# Designing a minibinder for a Desulfonatronum protein

The target was a nucleotidyltransferase domain-containing protein from Desulfonatronum, possibly a single domain of it.

Target sequence: MERESDGCRLKLLKPEVVRIVDEYTRILRKNNIPVFSLYLFGSHAKGAALGQSDIDLAVFWDQDEIDGYDEDVRLIQLTRSMDACIEPHSFSRRDFEHPDPFVQEIIATGARLA

Starting minibinder: MVEEVREALRELIAREEYREEAIRILEEAIRNGESVLDALRRIKEMLAKAGDADARRSYFKVGDLYKLVRRELRQ

Predicted complex (target, then binder):
């Protein structure tokens, strides 16, 4: 008998979501995306998610400031090889270090993936 | 650029309370010689602080506007 919780406290995501995010993280690294930190948030983090729901990722770039638009376009393009609906949202390192209340909630309650 | 941003804020922010505050923030920033980008960042912070569902939807829409304006200014 197999359990996702092997006696440890778990904030485990569904295995399929973990696999998808792990692959996306690998793709980001392969494409030299300078990621400071990566968080899952949104419906998956709030327990309202369905298996077909978009996977909302907060991608904190390892840069003090970013354009944002070109970064999001590039991140979205990197999802095209995947069989999943990933919705990336770009933030700067400054956004992580000096977060507004919503980013604070993502960091405090989201699932840190990198 | 300011006029286009003002109209975009009116279209993107559905709840009147937040829309009116966003416009006040933009107008004050322009009056003080601050950048449109700084104004949009403060508007995002106001929406993040409000925290309800309407504010969160508007937060991302204003964020997209911020990214678009920043990109246009860099060209």
């Amino acid at each position: 008998m197999e359990r996702e919780s092997d006696g440890c406290r778990l904030k485990l995501l569904k295995p399929e979501v973990v696999r998808i995010v792990d692959e996306y993280t690998r793709i980001l690294r392969k494409n030299n995306i300078p990621v400071f930190s990566l968080y899952l948030f949104g419906s998956h983090a709030k327990g309202a998610a369905l298996g077909q729901s978009d996977i909302d990722l907060a991608v904190f770039w390892d840069q003090d400031e970013i354009d944002g638009y070109d970064e999001d376009v590039r991140l979205i393009q990197l999802t095209r090889s995947m069989d999943a609906c990933i919705e990336p949202h770009s933030f700067s390192r400054r956004d992580f270090e000096h977060p507004d209340p919503f980013v604070q909630e993502i960091i405090a309650t989201g699932a840190r993936l990198a | 650029m300011v006029e286009e941003v003002r109209e975009a804020l009116r279209e993107l922010i559905a709840r009147e309370e937040y829309r009116e505050e966003a416009i006040r923030i933009l107008e004050e920033a322009i009056r003080n010689g601050e950048s449109v980008l700084d104004a949009l960042r403060r508007i995002k912070e106001m929406l993040a602080k409000a925290g309800d569902a309407d504010a969160r939807r508007s937060y991302f829409k204003v964020g997209d506007l911020y990214k678009l304006v920043r990109r246009e200014l860099r060209q």

All structures and binding effects described here were predicted by computation, and none was measured in a laboratory.

## Contacts around the target's Phe102 and Tyr69

The first design, Ala48Phe + Arg71Lys, was predicted to destabilize the complex relative to the starting binder, which remained the current lead. Ala48, in the binder's third helix, had rested against the target's Pro101 and Phe102. Arg71, in the fourth helix, had lain against the target's Asp67 and Tyr69 and formed a salt bridge with its Asp70. The variant could not be placed confidently, so its new contacts were unknown. A phenyl ring may have crowded a space suited to a methyl group, or lysine may have lacked arginine's reach.

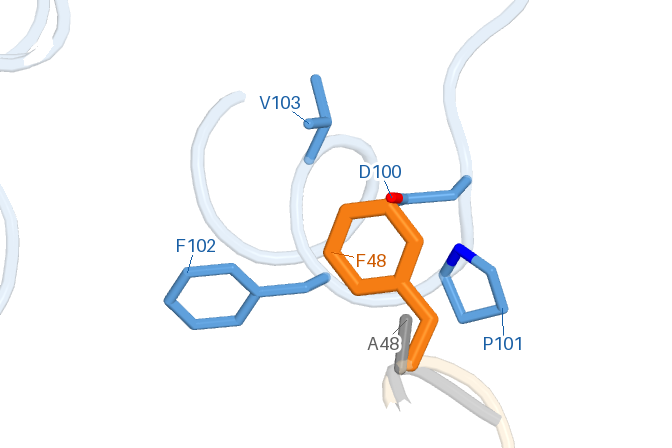
Ala48Phe, overlaid on the earlier pose near the target's Pro101 and Phe102, with the old side chain in gray, the new one in orange and target residues in blue. The close-ups each come from a single predicted structure, whose polar contacts are dashed; only those that persist from model to model count as bonds in the text.

With Lys67Leu + Arg71Lys, the binder was less likely to bind, by the model. Lys67, in the fourth helix, had packed against the target's Gly68 and Tyr69 and paired with its Asp72. Leucine could supply hydrocarbon for packing but no charge for that acid. No reliable pose emerged, and the repeated Arg71Lys could also have been responsible.

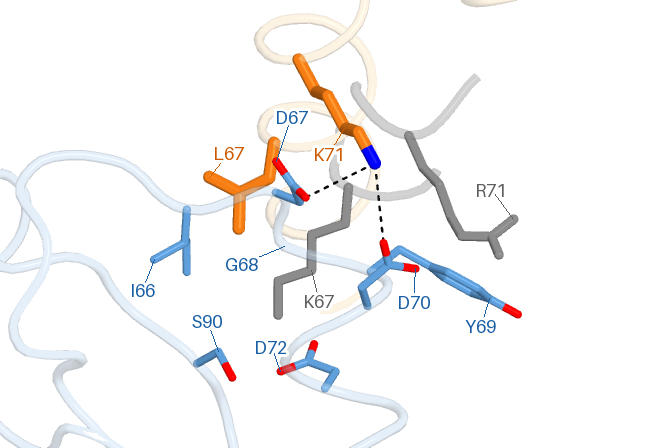
Lys67Leu + Arg71Lys beside the target's Asp67, Gly68, Tyr69, Asp70 and Asp72.

Tyr59Gln + Leu68Val was predicted to destabilize the complex. Tyr59, also in the fourth helix, had hydrogen-bonded to the target's Asp100 while packing against that residue and Phe102. The binder's Leu68 had only grazed the target's Tyr69. The variant's position was uncertain, but glutamine, though able to hydrogen-bond, has no ring to lay against Phe102. Valine is also less favorable in a helix than leucine.

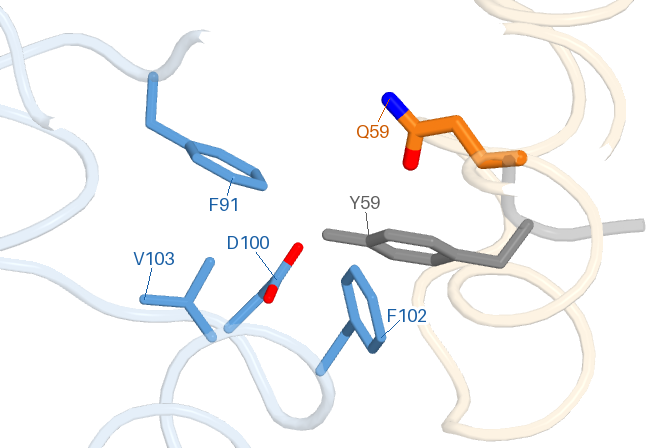
Tyr59Gln near the target's Asp100 and Phe102.

The model rated Ala48Tyr + Tyr59His less likely to bind than the current lead and found no dependable arrangement for it. Both original residues had touched the target's Phe102, so this design altered that patch from two sides. Tyrosine added bulk where alanine had fitted, and the shorter histidine may have been unable to reach the target's Asp100.

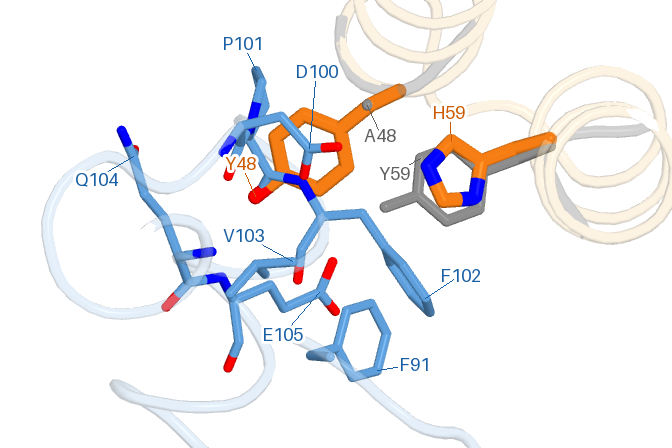
Ala48Tyr + Tyr59His, overlaid on the earlier pose near the target's Asp100, Pro101 and Phe102.

## The Phe41, His89 and Phe102 patch and nearby contacts

For Glu45Asn + Phe60Leu, the prediction was a less stable complex, with no well-defined pose. The binder's Glu45, in the third helix, had made no lasting contact with the target. Phe60, in the fourth, had packed against the target's Phe41, His89 and Phe102, a ring-rich patch suited to a nonpolar side chain. Leucine kept that character, while asparagine tends to weaken helices, so the loss could not simply be assigned to position 60.

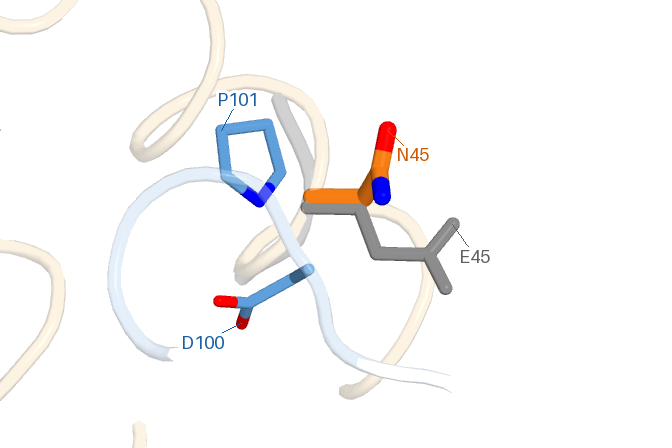
Glu45Asn, overlaid on the earlier pose near the target's Asp100 and Pro101.

Ala48Asn + Phe60Met also left the binder less likely to bind, by the model. Asparagine put a larger, polar group where alanine had met the target's nonpolar Pro101 and Phe102. Methionine offered the neighboring patch a flexible chain in place of a rigid ring. Either might have loosened the fit, but the placement was too uncertain to tell.

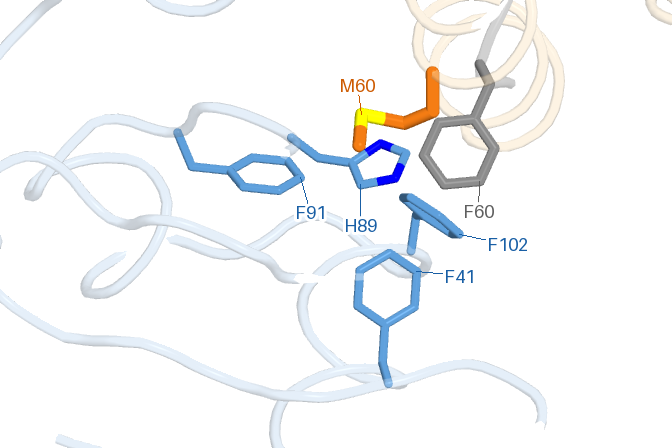
Phe60Met beside the target's Phe41, His89 and Phe102.

Tyr59Asn + Arg71Ala was predicted to destabilize the complex and yielded no trustworthy pose. Asparagine was probably too short to reproduce tyrosine's contacts with the target's Asp100 and Phe102, and alanine could form no salt bridge with the target's Asp70. The starting binder was still the current lead.

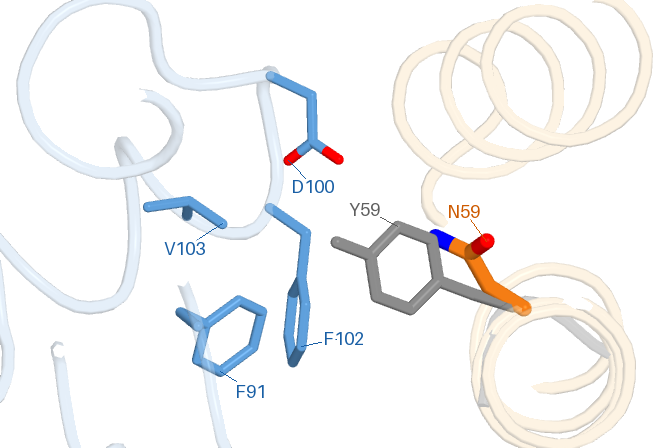
Tyr59Asn, overlaid on the earlier pose near the target's Asp100 and Phe102.

Phe60Ile + Arg70Lys was predicted to stabilize the complex greatly, and this design became the current lead. Ile60 packed against the target's Phe41, His89 and Phe102, just as phenylalanine had. The binder's Lys70, in the fourth helix, preserved arginine's hydrogen bond to the backbone of the target's Ile66 and its packing against Asp67. With the partners unchanged, the contacts did not explain the gain. A compact aliphatic group may have settled more easily among the rings, but neither substitution was tested alone.

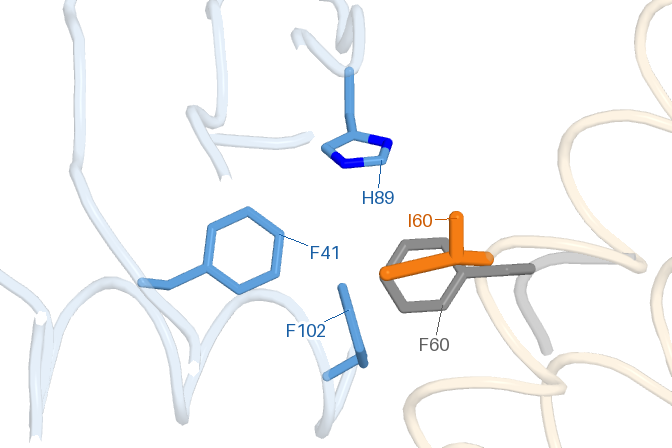
Phe60Ile beside the target's Phe41, His89 and Phe102.

## The rim near Pro101 and the adjoining patch

Adding Leu26Tyr + Lys49Glu made the binder more likely to bind, by the model, and both substitutions were carried forward. Position 26, in the binder's second helix, had no steady contact with the target before or after. Position 49, in the third, merely brushed the target's Pro101 with either charge. Any benefit was presumably indirect, perhaps acting through the binder's own fold.

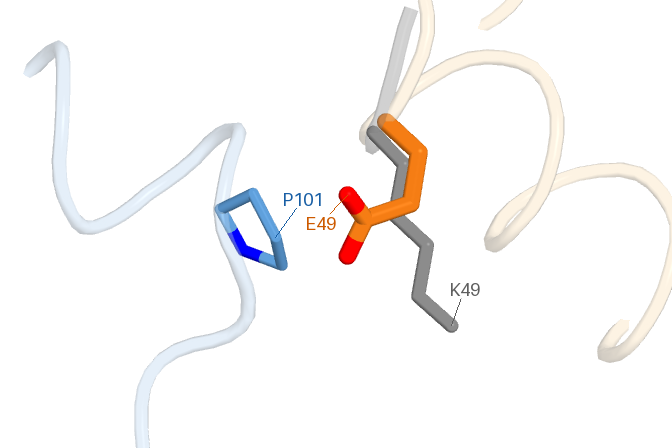
Lys49Glu beside the target's Pro101.

A large destabilization was predicted for Glu16Arg + Glu45Tyr, which was not kept. Neither glutamate, in the binder's second and third helices respectively, had engaged the target consistently, so no lost contact accounted for the failure to find a confident pose. Removing both negative charges may have disturbed interactions within the binder.

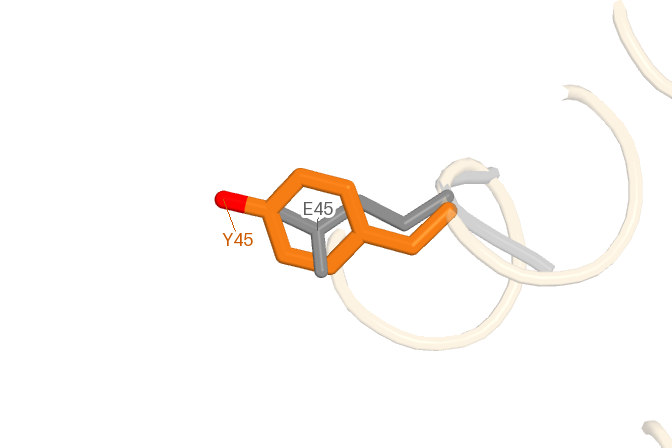
Glu45Tyr, overlaid on the earlier pose, with no target residue close enough to be drawn.

Glu49Lys + Ile60Leu was predicted to stabilize the complex and gave a new current lead. The restored Lys49 again only skimmed the target's Pro101, showing that the preceding lead's glutamate was dispensable. Leu60 met the same target residues as isoleucine: Phe41, His89 and Phe102. Leucine's different branching and greater preference for helices may have helped. Its presence here also suggested that the earlier loss with Glu45Asn + Phe60Leu had come from the asparagine or from the different sequence background.

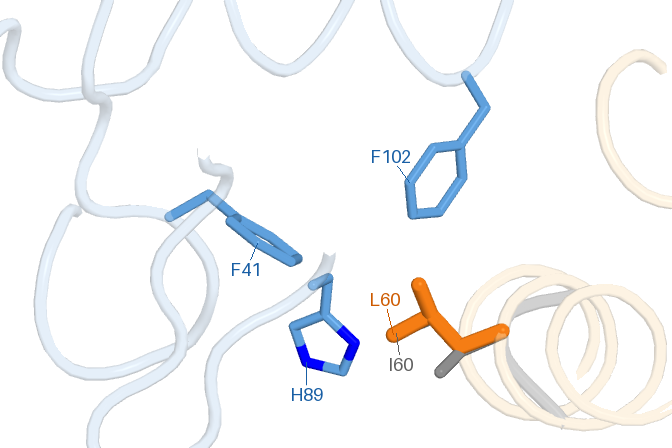
Ile60Leu beside the target's Phe41, His89 and Phe102.

## The target's acidic residues and the surrounding surface

By the model, Tyr59Phe + Lys70Met was far less likely to bind than the current lead. Phenylalanine retained the ring but lacked the hydroxyl that had bonded to the target's Asp100. Methionine resembled lysine in shape but could not donate its hydrogen bond to the backbone of the target's Ile66. No convincing pose remained, which suggested that at least one of these polar groups mattered.

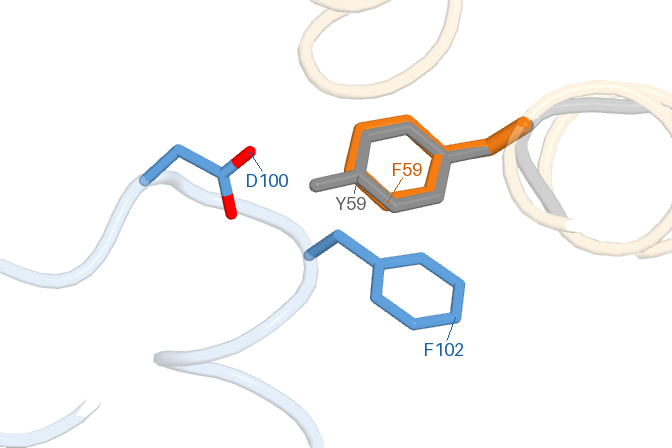
Tyr59Phe, overlaid on the earlier pose near the target's Asp100 and Phe102.

Glu27Asp + Glu45Tyr was predicted to destabilize the complex severely, leaving the binder's placement unresolved. Like Glu45, the binder's Glu27, in the second helix, had made no persistent contact with the target, so the interface offered no explanation. Every design that replaced Glu45 had now fared worse. This hinted at a structural role, although aspartate's poorer fit in helices could have contributed here.

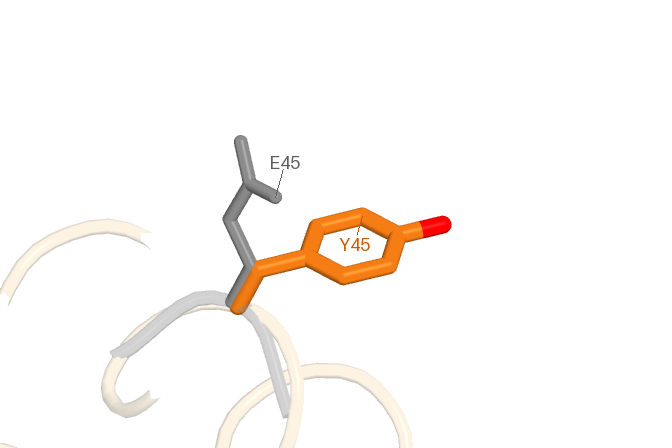
Glu45Tyr, overlaid on the earlier pose, with no target residue within drawing range.

With Arg56Tyr + Lys67Tyr, binding became much less likely, by the model, and no firm pose was found. Arg56, in the binder's fourth helix, had packed against the target's Phe102 while lying near the like-charged Lys46. In the current lead, Lys67 hydrogen-bonded to the backbone of the target's Ser90, besides contacting Gly68, Tyr69 and Asp72. Any relief of repulsion at position 56 was apparently outweighed, perhaps by the bulky rings or the lost salt bridge to Asp72.

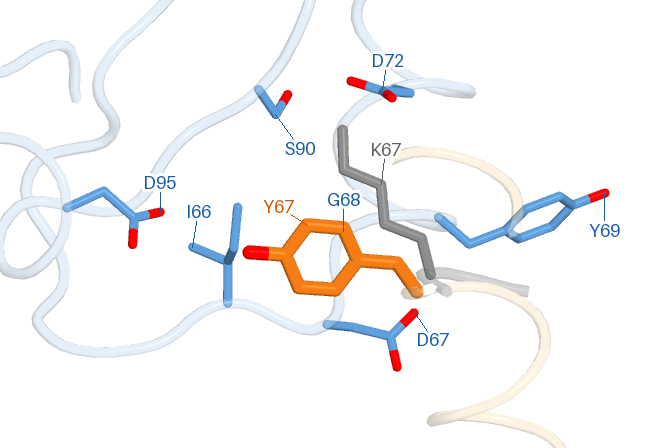
Lys67Tyr among the target's Gly68, Tyr69, Asp72 and Ser90.

Leu60Tyr + Lys67Thr was predicted to destabilize the complex strongly. Tyrosine brought a larger ring and a hydroxyl to the target's Phe41, His89 and Phe102, where leucine had fitted. Threonine was uncharged and probably too short to reach the target's Asp72 or Ser90. Without a reliable pose, the two effects could not be separated.

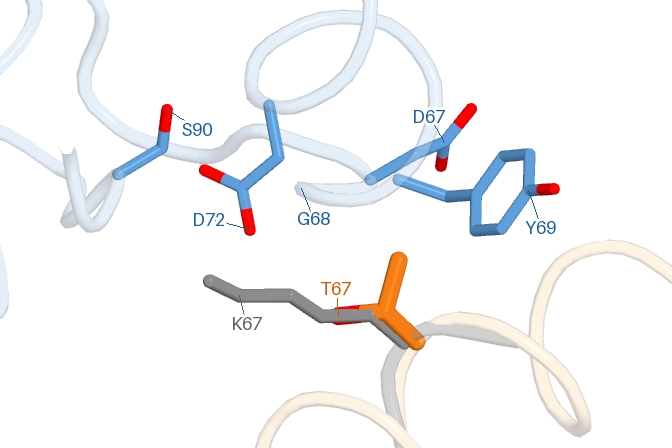
Lys67Thr, overlaid on the earlier pose near the target's Tyr69, Asp72 and Ser90.

The model judged Ala48Leu + Arg74Ile far less likely to bind and could not position it securely. Leucine again enlarged the side chain facing the target's Pro101 and Phe102. Arg74, near the end of the binder's fourth helix, had packed against the target's Asp67 and formed a salt bridge with it, which isoleucine could not do. Crowding, lost charge or both may have been responsible.

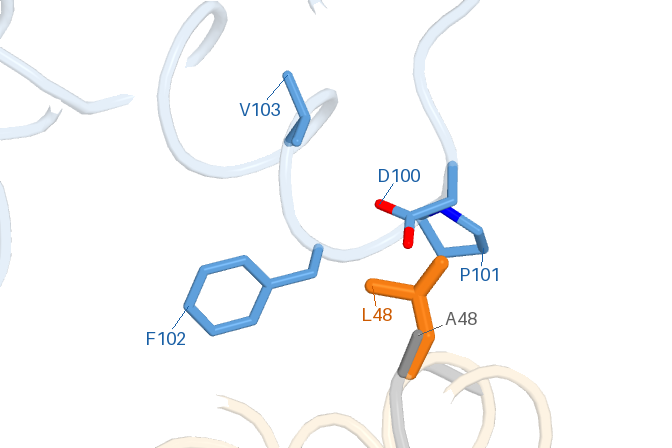
Ala48Leu, overlaid on the earlier pose near the target's Pro101 and Phe102.

## What the target wanted from a binder

The best design overall came from the Glu49Lys + Ile60Leu step and differed from the start by Leu26Tyr + Phe60Leu + Arg70Lys. It had a confidently modelled interface and was far more likely to bind than the starting binder, by the model.

Final sequence: MVEEVREALRELIAREEYREEAIRIYEEAIRNGESVLDALRRIKEMLAKAGDADARRSYLKVGDLYKLVKRELRQ

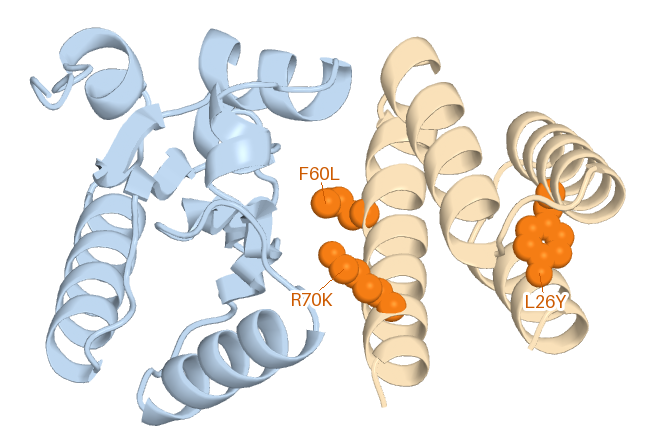
The whole final complex, with the target in pale blue, the binder in pale orange and the side chains that differ from the start as orange spheres.

Because substitutions always came in pairs, each positional preference remained an inference. Around the target's Phe102, the predictions favored a small alanine at binder position 48, a tyrosine at 59 to pack and hydrogen-bond to Asp100, and a branched aliphatic residue at 60, with leucine in the best design. The binder's Arg56 added packing there.

Along the target's acidic stretch from Ile66 to Asp72, the predictions favored long, positively charged side chains from the binder's fourth helix. Lys67 paired with the target's Asp72, Lys70 bonded to its Ile66 backbone, Arg71 paired with its Asp70 and Arg74 with its Asp67. Beside them, the binder's Leu68 packed against the target's Tyr69.

The predictions argued against enlarging Ala48, replacing Tyr59 or removing those positive charges from the binder. They also counselled against replacing its Glu45, even though that residue made no steady contact with the target.